The target is a core-binding (CB) domain-containing protein from an unclassified Sphingomonas: MQANAKGVAAGAGGRFELAFAAQFKGGASQPASALPPPDIRDMTPREMADYGFRLFGEGAIDIHTLHRFRRELIATAGTPAADIKMDFAAQARDRLAHLDEVFEPKSSTSYRSLRRLLDFARS

The starting design, a 77-residue minibinder, is the first incumbent: MSEKMELLLWIFRRMFGISDERFREFLEELAEEYRGASKEELERIIEEIFEENGIEPSPAAEHIKEQVAELVLERQQ

A model of the two together, with the target as the first chain:
Amino acid sequence: MQANAKGVAAGAGGRFELAFAAQFKGGASQPASALPPPDIRDMTPREMADYGFRLFGEGAIDIHTLHRFRRELIATAGTPAADIKMDFAAQARDRLAHLDEVFEPKSSTSYRSLRRLLDFARS
Amino acid sequence: MSEKMELLLWIFRRMFGISDERFREFLEELAEEYRGASKEELERIIEEIFEENGIEPSPAAEHIKEQVAELVLERQQ
Repeated sequence: MQANAKGVAAGAGGRFELAFAAQFKGGASQPASALPPPDIRDMTPREMADYGFRLFGEGAIDIHTLHRFRRELIATAGTPAADIKMDFAAQARDRLAHLDEVFEPKSSTSYRSLRRLLDFARS
Repeated sequence: MSEKMELLLWIFRRMFGISDERFREFLEELAEEYRGASKEELERIIEEIFEENGIEPSPAAEHIKEQVAELVLERQQ
């Protein structure tokens, strides 16, 4: 039986300093609704990742959709392209069109995360 | 490194201020100490760890908990 497992004792701060970090990271949960929503048709990869992070912290998107919001920042990391505006809605539409061409199930994580991203574009 | 691992490292750095090294140690400790635990048992353990470390319940914390449990299971087998 692992009901009295070490979860409480092991995580109580003896080996892990999570509590201090959580107290200092309140900014990661800033509401995305505090300002007008950004236009994902005109955002840099860095801005898109930051926006996705705030939406994820608010529970507006799941972690799979956060992957989509962050993917271009990973691809452009360390280059000037991370700070050049692009149209994420157009990119997502192109990706969905490809998934339709190869008969990707609409229930797949790939398909649903791209559709979810497009919910944040009003086109 | 898996895309899930890379994303969780990024999240832990930004949301909790946890270094990549410490996150890896956390995963290893969970994988060793709770060998044989189900995903649901791991999720409960992680939730308790989050609570004791000041992470308030939230939809984001729930997603993170689930993904961490999956990653621990992957490391065990």

The mostly helical target site includes a hydrophobic patch (Phe53, Phe56, Ile63, Leu66), polar neighbours (Asp50, His67, Arg70, Arg71) and an aromatic stretch (Phe16, Phe20, Phe24). All structures and binding changes here are computed, not measured.

## Variant 1: I18T+A60E

Binder Ile18 rests on target Phe16, and binder Ala60 on target Phe56 and Gly57. With both edits, the complex is predicted to be less stable. No reliable pose emerges. Glutamate may fit poorly in alanine's place, though the smaller, polar threonine could also contribute.

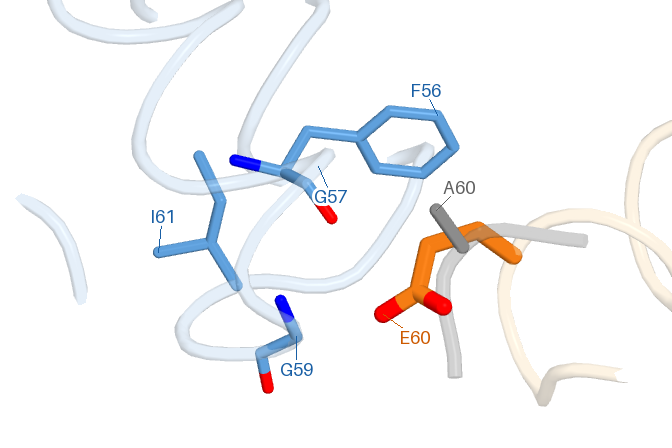
A60E near target Phe56 and Gly57, with the old side chain gray, the new one orange and target residues blue. The close-ups each come from a single predicted structure, whose polar contacts are dashed; the text goes by what most predictions agree on, which may be fewer bonds.

## Variant 2: E6W+A60D

Binder Glu6 forms a salt bridge with target Arg70, while binder Ala60 meets target Phe56 and Gly57. The pair makes predicted binding far worse. The pose is uncertain, but losing a charge pair and placing a carboxylate against a nonpolar surface are both plausible costs.

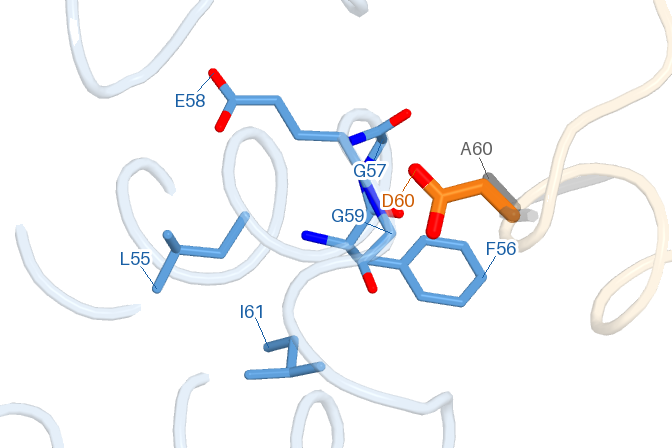
A60D, overlaid on the earlier pose, near target Phe56 and Gly57.

## Variant 3: M15F

Met15, in binder helix 1, lies against target Phe53. Phenylalanine here greatly loosens the modelled grip. Its contacts cannot be assigned, but a rigid ring may not fit where flexible methionine does.

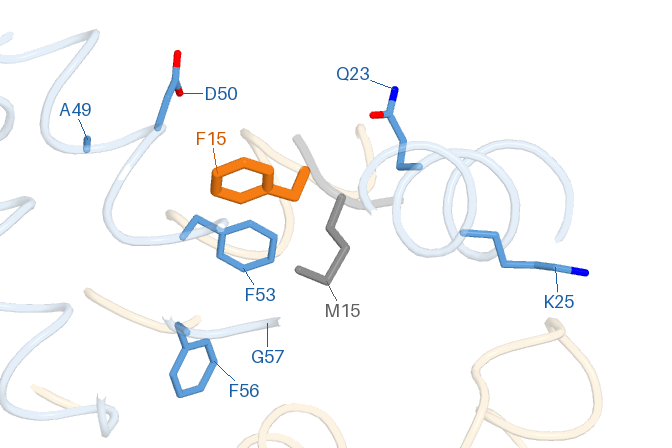
M15F near target Phe53 and Phe56.

## Variant 4: I18H+E48I

The binder's loop residue Ile18 contacts target Phe16, and its Glu48, in helix 3, grazes target Gly7. If both edits are introduced, binding is expected to weaken. Without a dependable pose, a lost hydrophobic loop contact is only a possible cause.

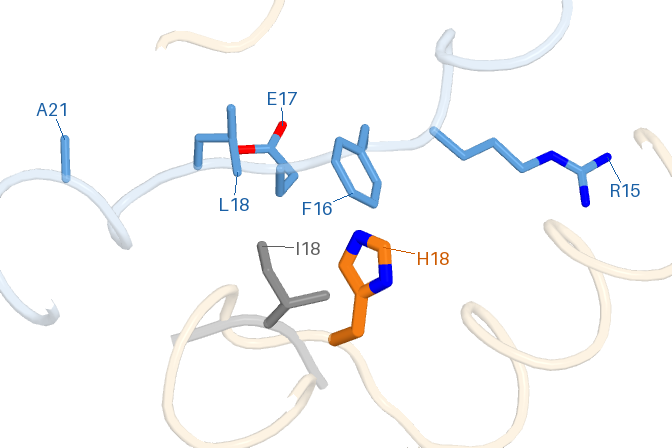
I18H near target Phe16 and Leu18.

## Variant 5: I11N+F26L

Binder Ile11 nestles among target Phe56, Ile63 and Leu66, and binder Phe26 meets target Phe16. The edited complex is predicted to be far less stable. Its geometry is unresolved. Asparagine probably suits the hydrophobic patch poorly, although losing the ring may also matter.

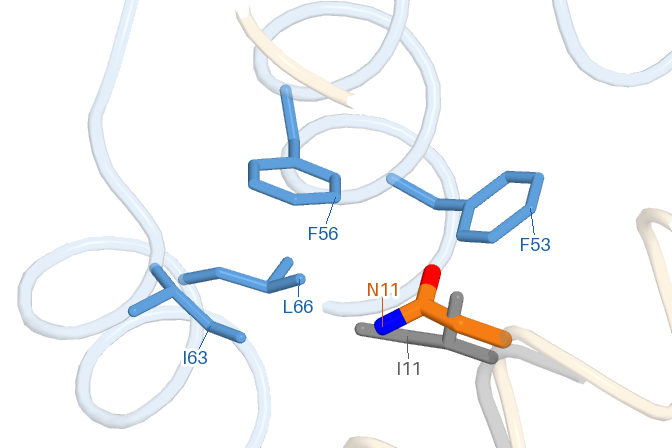
I11N, overlaid on the earlier pose, among target Phe56, Ile63 and Leu66.

## Variant 6: W10H+E48D

Binder Trp10 spans target Ala49, Phe53, Leu66 and Arg70, whereas binder Glu48 is peripheral. These edits make computed binding much worse. The binder cannot be placed reliably, but histidine likely covers too little of the surface that tryptophan fills.

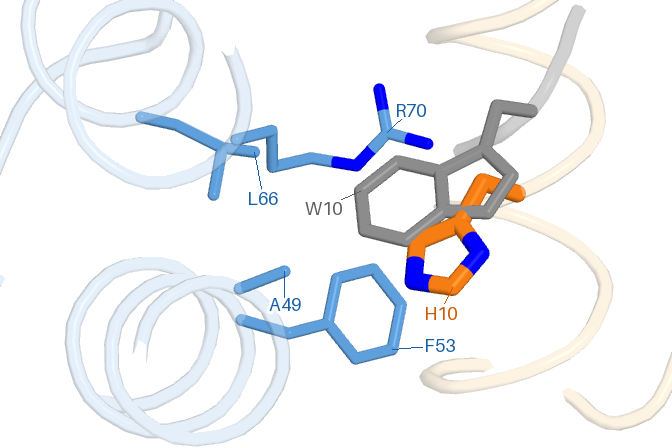
W10H near target Phe53, Leu66 and Arg70.

## Variant 7: E6D+P59K

Binder Glu6 pairs with target Arg70, and Pro59, in binder helix 4, touches target Gly59. The predicted grip tightens greatly, and this variant becomes the incumbent. Aspartate keeps the salt bridge and lysine the glycine contact, so the contacts neither explain the gain nor assign it to one edit.

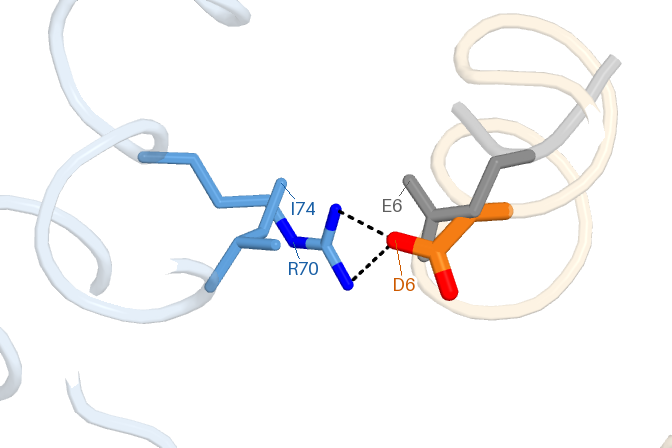
E6D near target Arg70 and Ile74.

## Variant 8: E48R+N53P

Binder Glu48 now has no steady partner, while binder Asn53 hydrogen-bonds to the target's Leu18 backbone and touches its Phe20. With these edits, binding is expected to weaken sharply. The pose shifts, with arginine grazing target Ala9 and Glu17 and proline grazing target Lys25. Proline cannot donate the hydrogen bond and may distort helix 3.

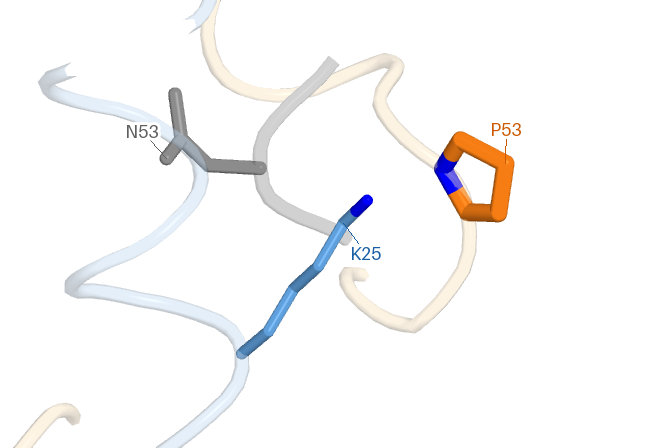
N53P near target Lys25, with the old binder overlaid on the new pose.

## Variant 9: L7H

Leu7, in binder helix 1, sits against target Ile63 and Leu66. With histidine, the complex is predicted to be less stable. Histidine keeps both partners, reaches target His67 and hydrogen-bonds to the target's Ile63 backbone. In this background, those additions may not repay the burial of a polar ring.

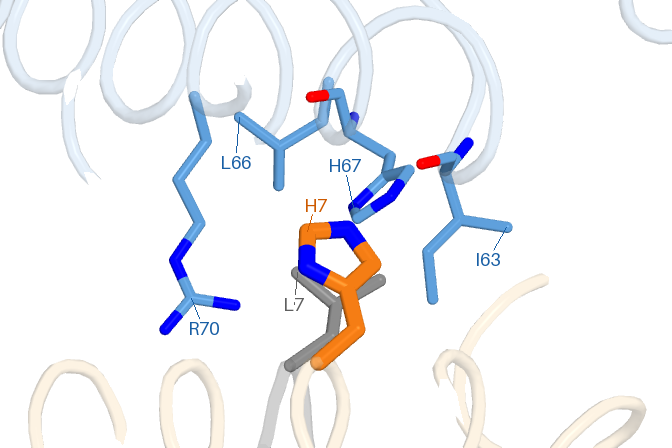
L7H near target Ile63, Leu66 and His67.

## Variant 10: R14L+M15F

Binder Arg14 pairs with target Asp50 and leans on target Phe53, while binder Met15 touches target Phe53 and Phe56. The edits make predicted binding far worse. No trustworthy pose results. M15F is already damaging alone, so the cost of losing the salt bridge is unknown.

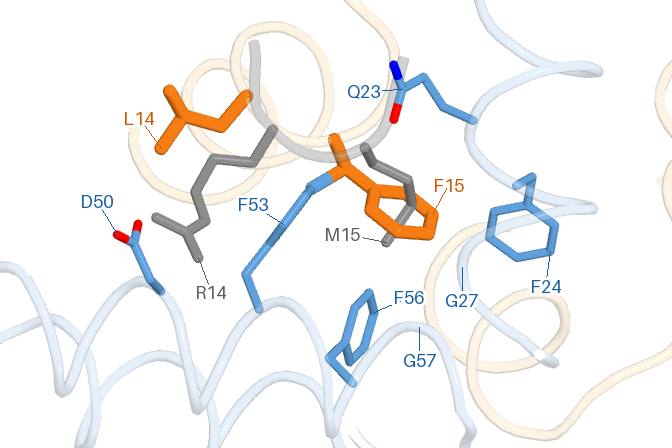
R14L+M15F near target Asp50, Phe53 and Phe56.

## Variant 11: R22Y+N53V

Binder Arg22 and Asn53 hydrogen-bond to the target backbone at Glu17 and Leu18, respectively. Replacing both loosens the modelled grip. In a shifted pose, tyrosine meets target Ala19, and valine meets target Glu17 and Phe20. This packing apparently fails to replace the hydrogen bonds.

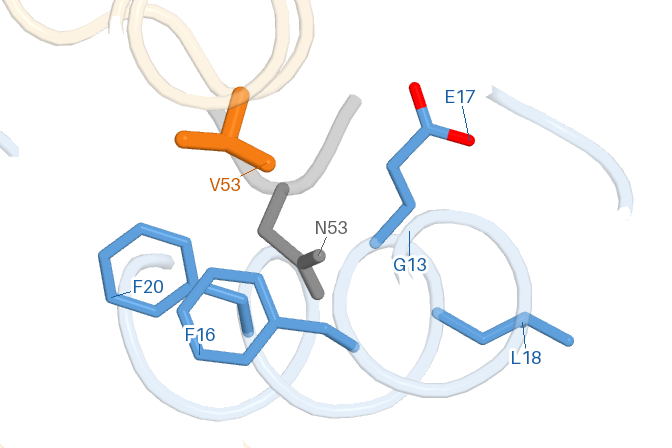
N53V near target Glu17, Leu18 and Phe20.

## Variant 12: M15R

Binder Met15 lies across target Phe53 and Phe56. If arginine is introduced, binding is expected to weaken greatly. Arginine retains only target Phe53. Together with M15F, this suggests a need for a side chain both nonpolar and flexible.

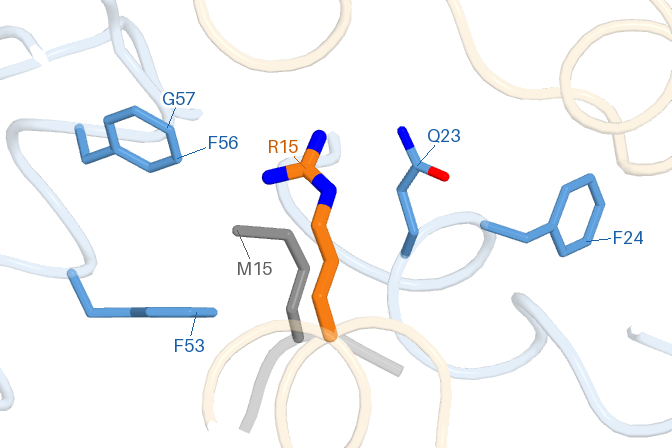
M15R near target Phe53 and Phe56.

## Variant 13: E33G+E48Q

Glu33, in binder helix 2, forms a salt bridge with target Arg15, and binder Glu48 lacks a lasting contact. The edited complex is predicted to be about as stable as the incumbent, which stays. Glycine loses the bridge and glutamine brushes target Ala10, suggesting that this charge pair adds little.

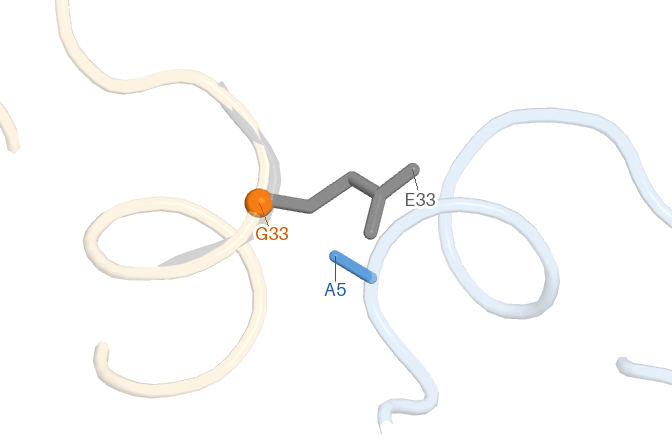
E33G near target Ala5, with the old binder overlaid on the new pose.

## Variant 14: F16M+E33Y

Binder Phe16 skims target Phe20, Ala21 and Gln23, while binder Glu33 pairs with target Arg15. The edits make computed binding much worse. Methionine settles on target Phe20, and tyrosine on target Arg15 and Phe16. The pose shifts, but the contacts offer no clear cause.

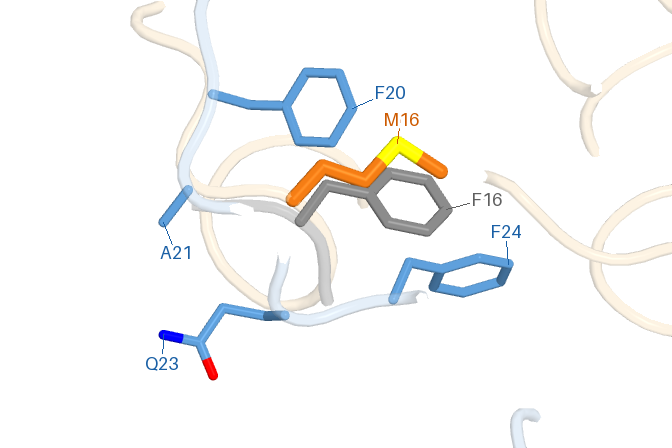
F16M near target Phe20, Ala21 and Gln23.

## Variant 15: E3L

Glu3, in binder helix 1, hydrogen-bonds to target His67 and forms a salt bridge with target Arg71. Leucine greatly loosens the predicted grip. It still touches the histidine but makes neither polar interaction, which likely explains the loss.

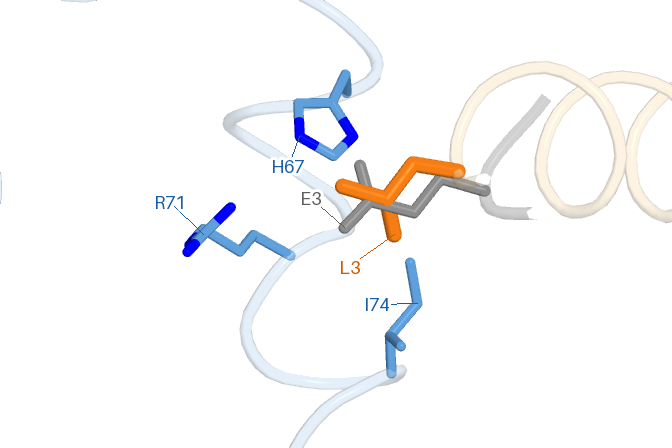
E3L near target His67 and Arg71.

## Variant 16: E29D

Glu29, in binder helix 2, rests on target Phe16. With aspartate, binding is expected to stay about the same, and the incumbent remains. Aspartate keeps that contact and adds a salt bridge to target Arg15, again suggesting that pairing with this arginine is worth little.

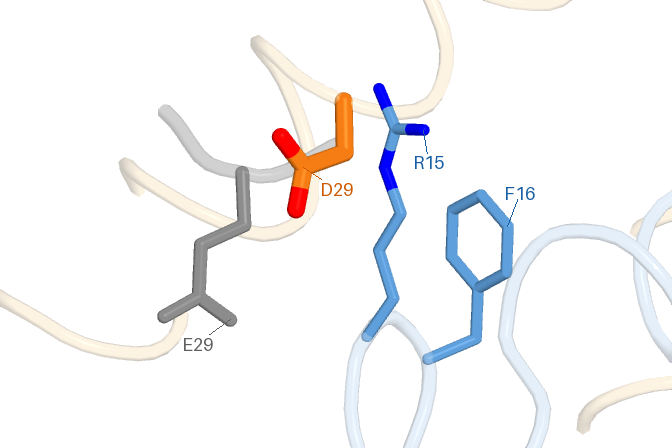
E29D near target Arg15 and Phe16.

## Variant 17: H63Q

His63, in binder helix 4, contacts target Phe56 and Asp62. With glutamine, the complex is predicted to be more stable, and the edit joins the incumbent. Glutamine keeps both contacts and hydrogen-bonds to the target's Ile63 backbone, a plausible benefit of its flexible amide.

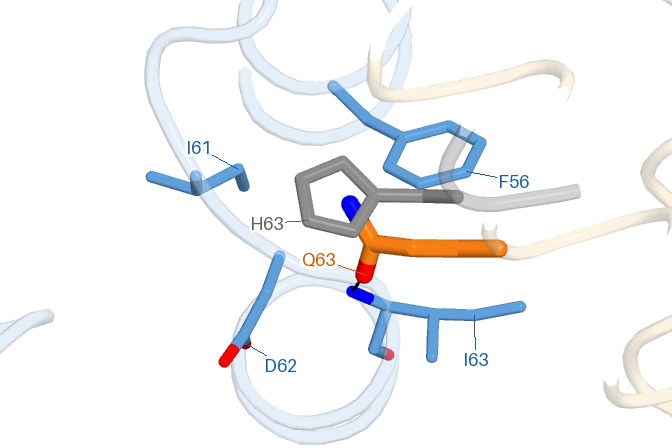
H63Q near target Phe56, Asp62 and Ile63.

## Variant 18: L7F+E48F

Binder Leu7 contacts target Ile63 and Leu66, and binder Glu48 grazes target Ala9. The edits make predicted binding worse. Binder Phe7 additionally reaches target His67 and Arg70, and binder Phe48 meets target Lys6. The pose shifts, possibly to accommodate the extra bulk, but neither edit is isolated.

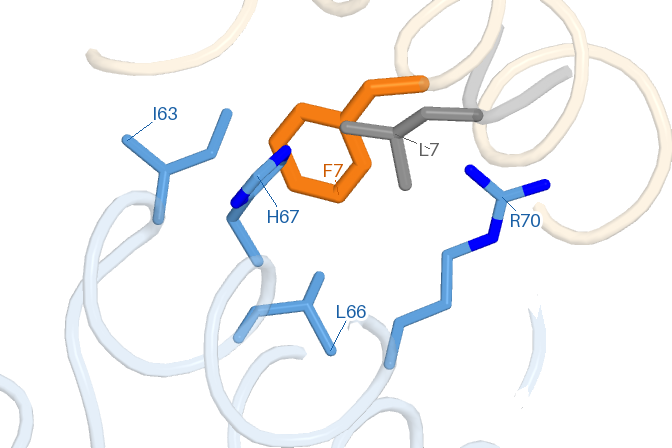
L7F near target Ile63, Leu66, His67 and Arg70.

## Variant 19: L7H+E33R

Binder Leu7 lies on target Ile63 and Leu66, while binder Glu33 now only brushes target Phe16. The edits tighten the modelled grip, giving a new incumbent. In a shifted pose, binder His7 hydrogen-bonds to target Arg70 and to the target backbone at Ile63 and His67. Binder Arg33 just reaches target Ala12. Because L7H alone is unfavourable in variant 9, any benefit from these bonds probably depends on E33R, the inherited H63Q or both.

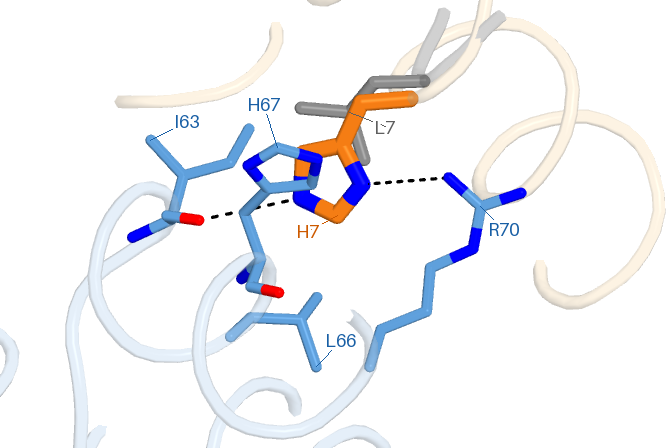
L7H near target Ile63, His67 and Arg70.

## Resulting design

The best design is variant 19, carrying E6D+L7H+E33R+P59K+H63Q and predicted to bind far better than the start, with a confidently modelled interface: MSEKMDHLLWIFRRMFGISDERFREFLEELAERYRGASKEELERIIEEIFEENGIEPSKAAEQIKEQVAELVLERQQ

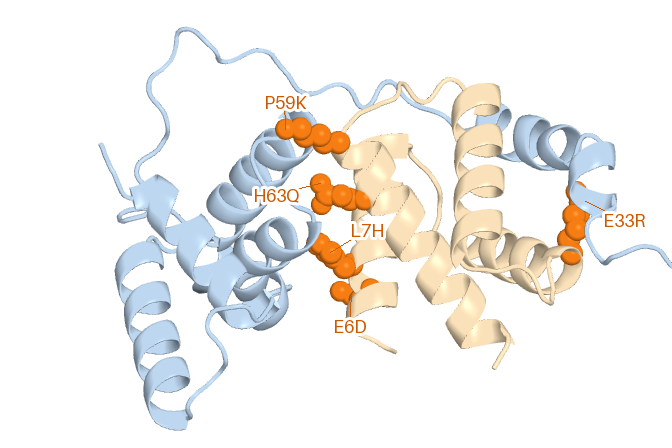
The final complex, with the target pale blue, the binder pale orange and side chains that differ from the start as orange spheres.

The predictions favor a nonpolar face on binder helix 1 against target Phe53, Phe56, Ile63 and Leu66. Flexible binder Met15 has the most direct support, while the evidence for its large Trp10 and branched Ile11 comes from paired edits. Acidic binder residues suit the basic edge, with Glu3 beside target His67 and Arg71, and Asp6, which arrives together with Lys59, opposite target Arg70.

Side chains able to hydrogen-bond to the target backbone are also favored, namely binder Gln63 and, only alongside Gln63 and Arg33 so far, His7. Paired edits further suggest keeping the binder's Ala60 small and uncharged, its Ile18 hydrophobic and its Asn53 unchanged.

The predictions argue against phenylalanine or arginine at binder position 15, leucine at 3 and, less certainly, polar replacements at 10 and 11, acids at 60 and proline at 53. Salt bridges to target Arg15 bring little predicted benefit.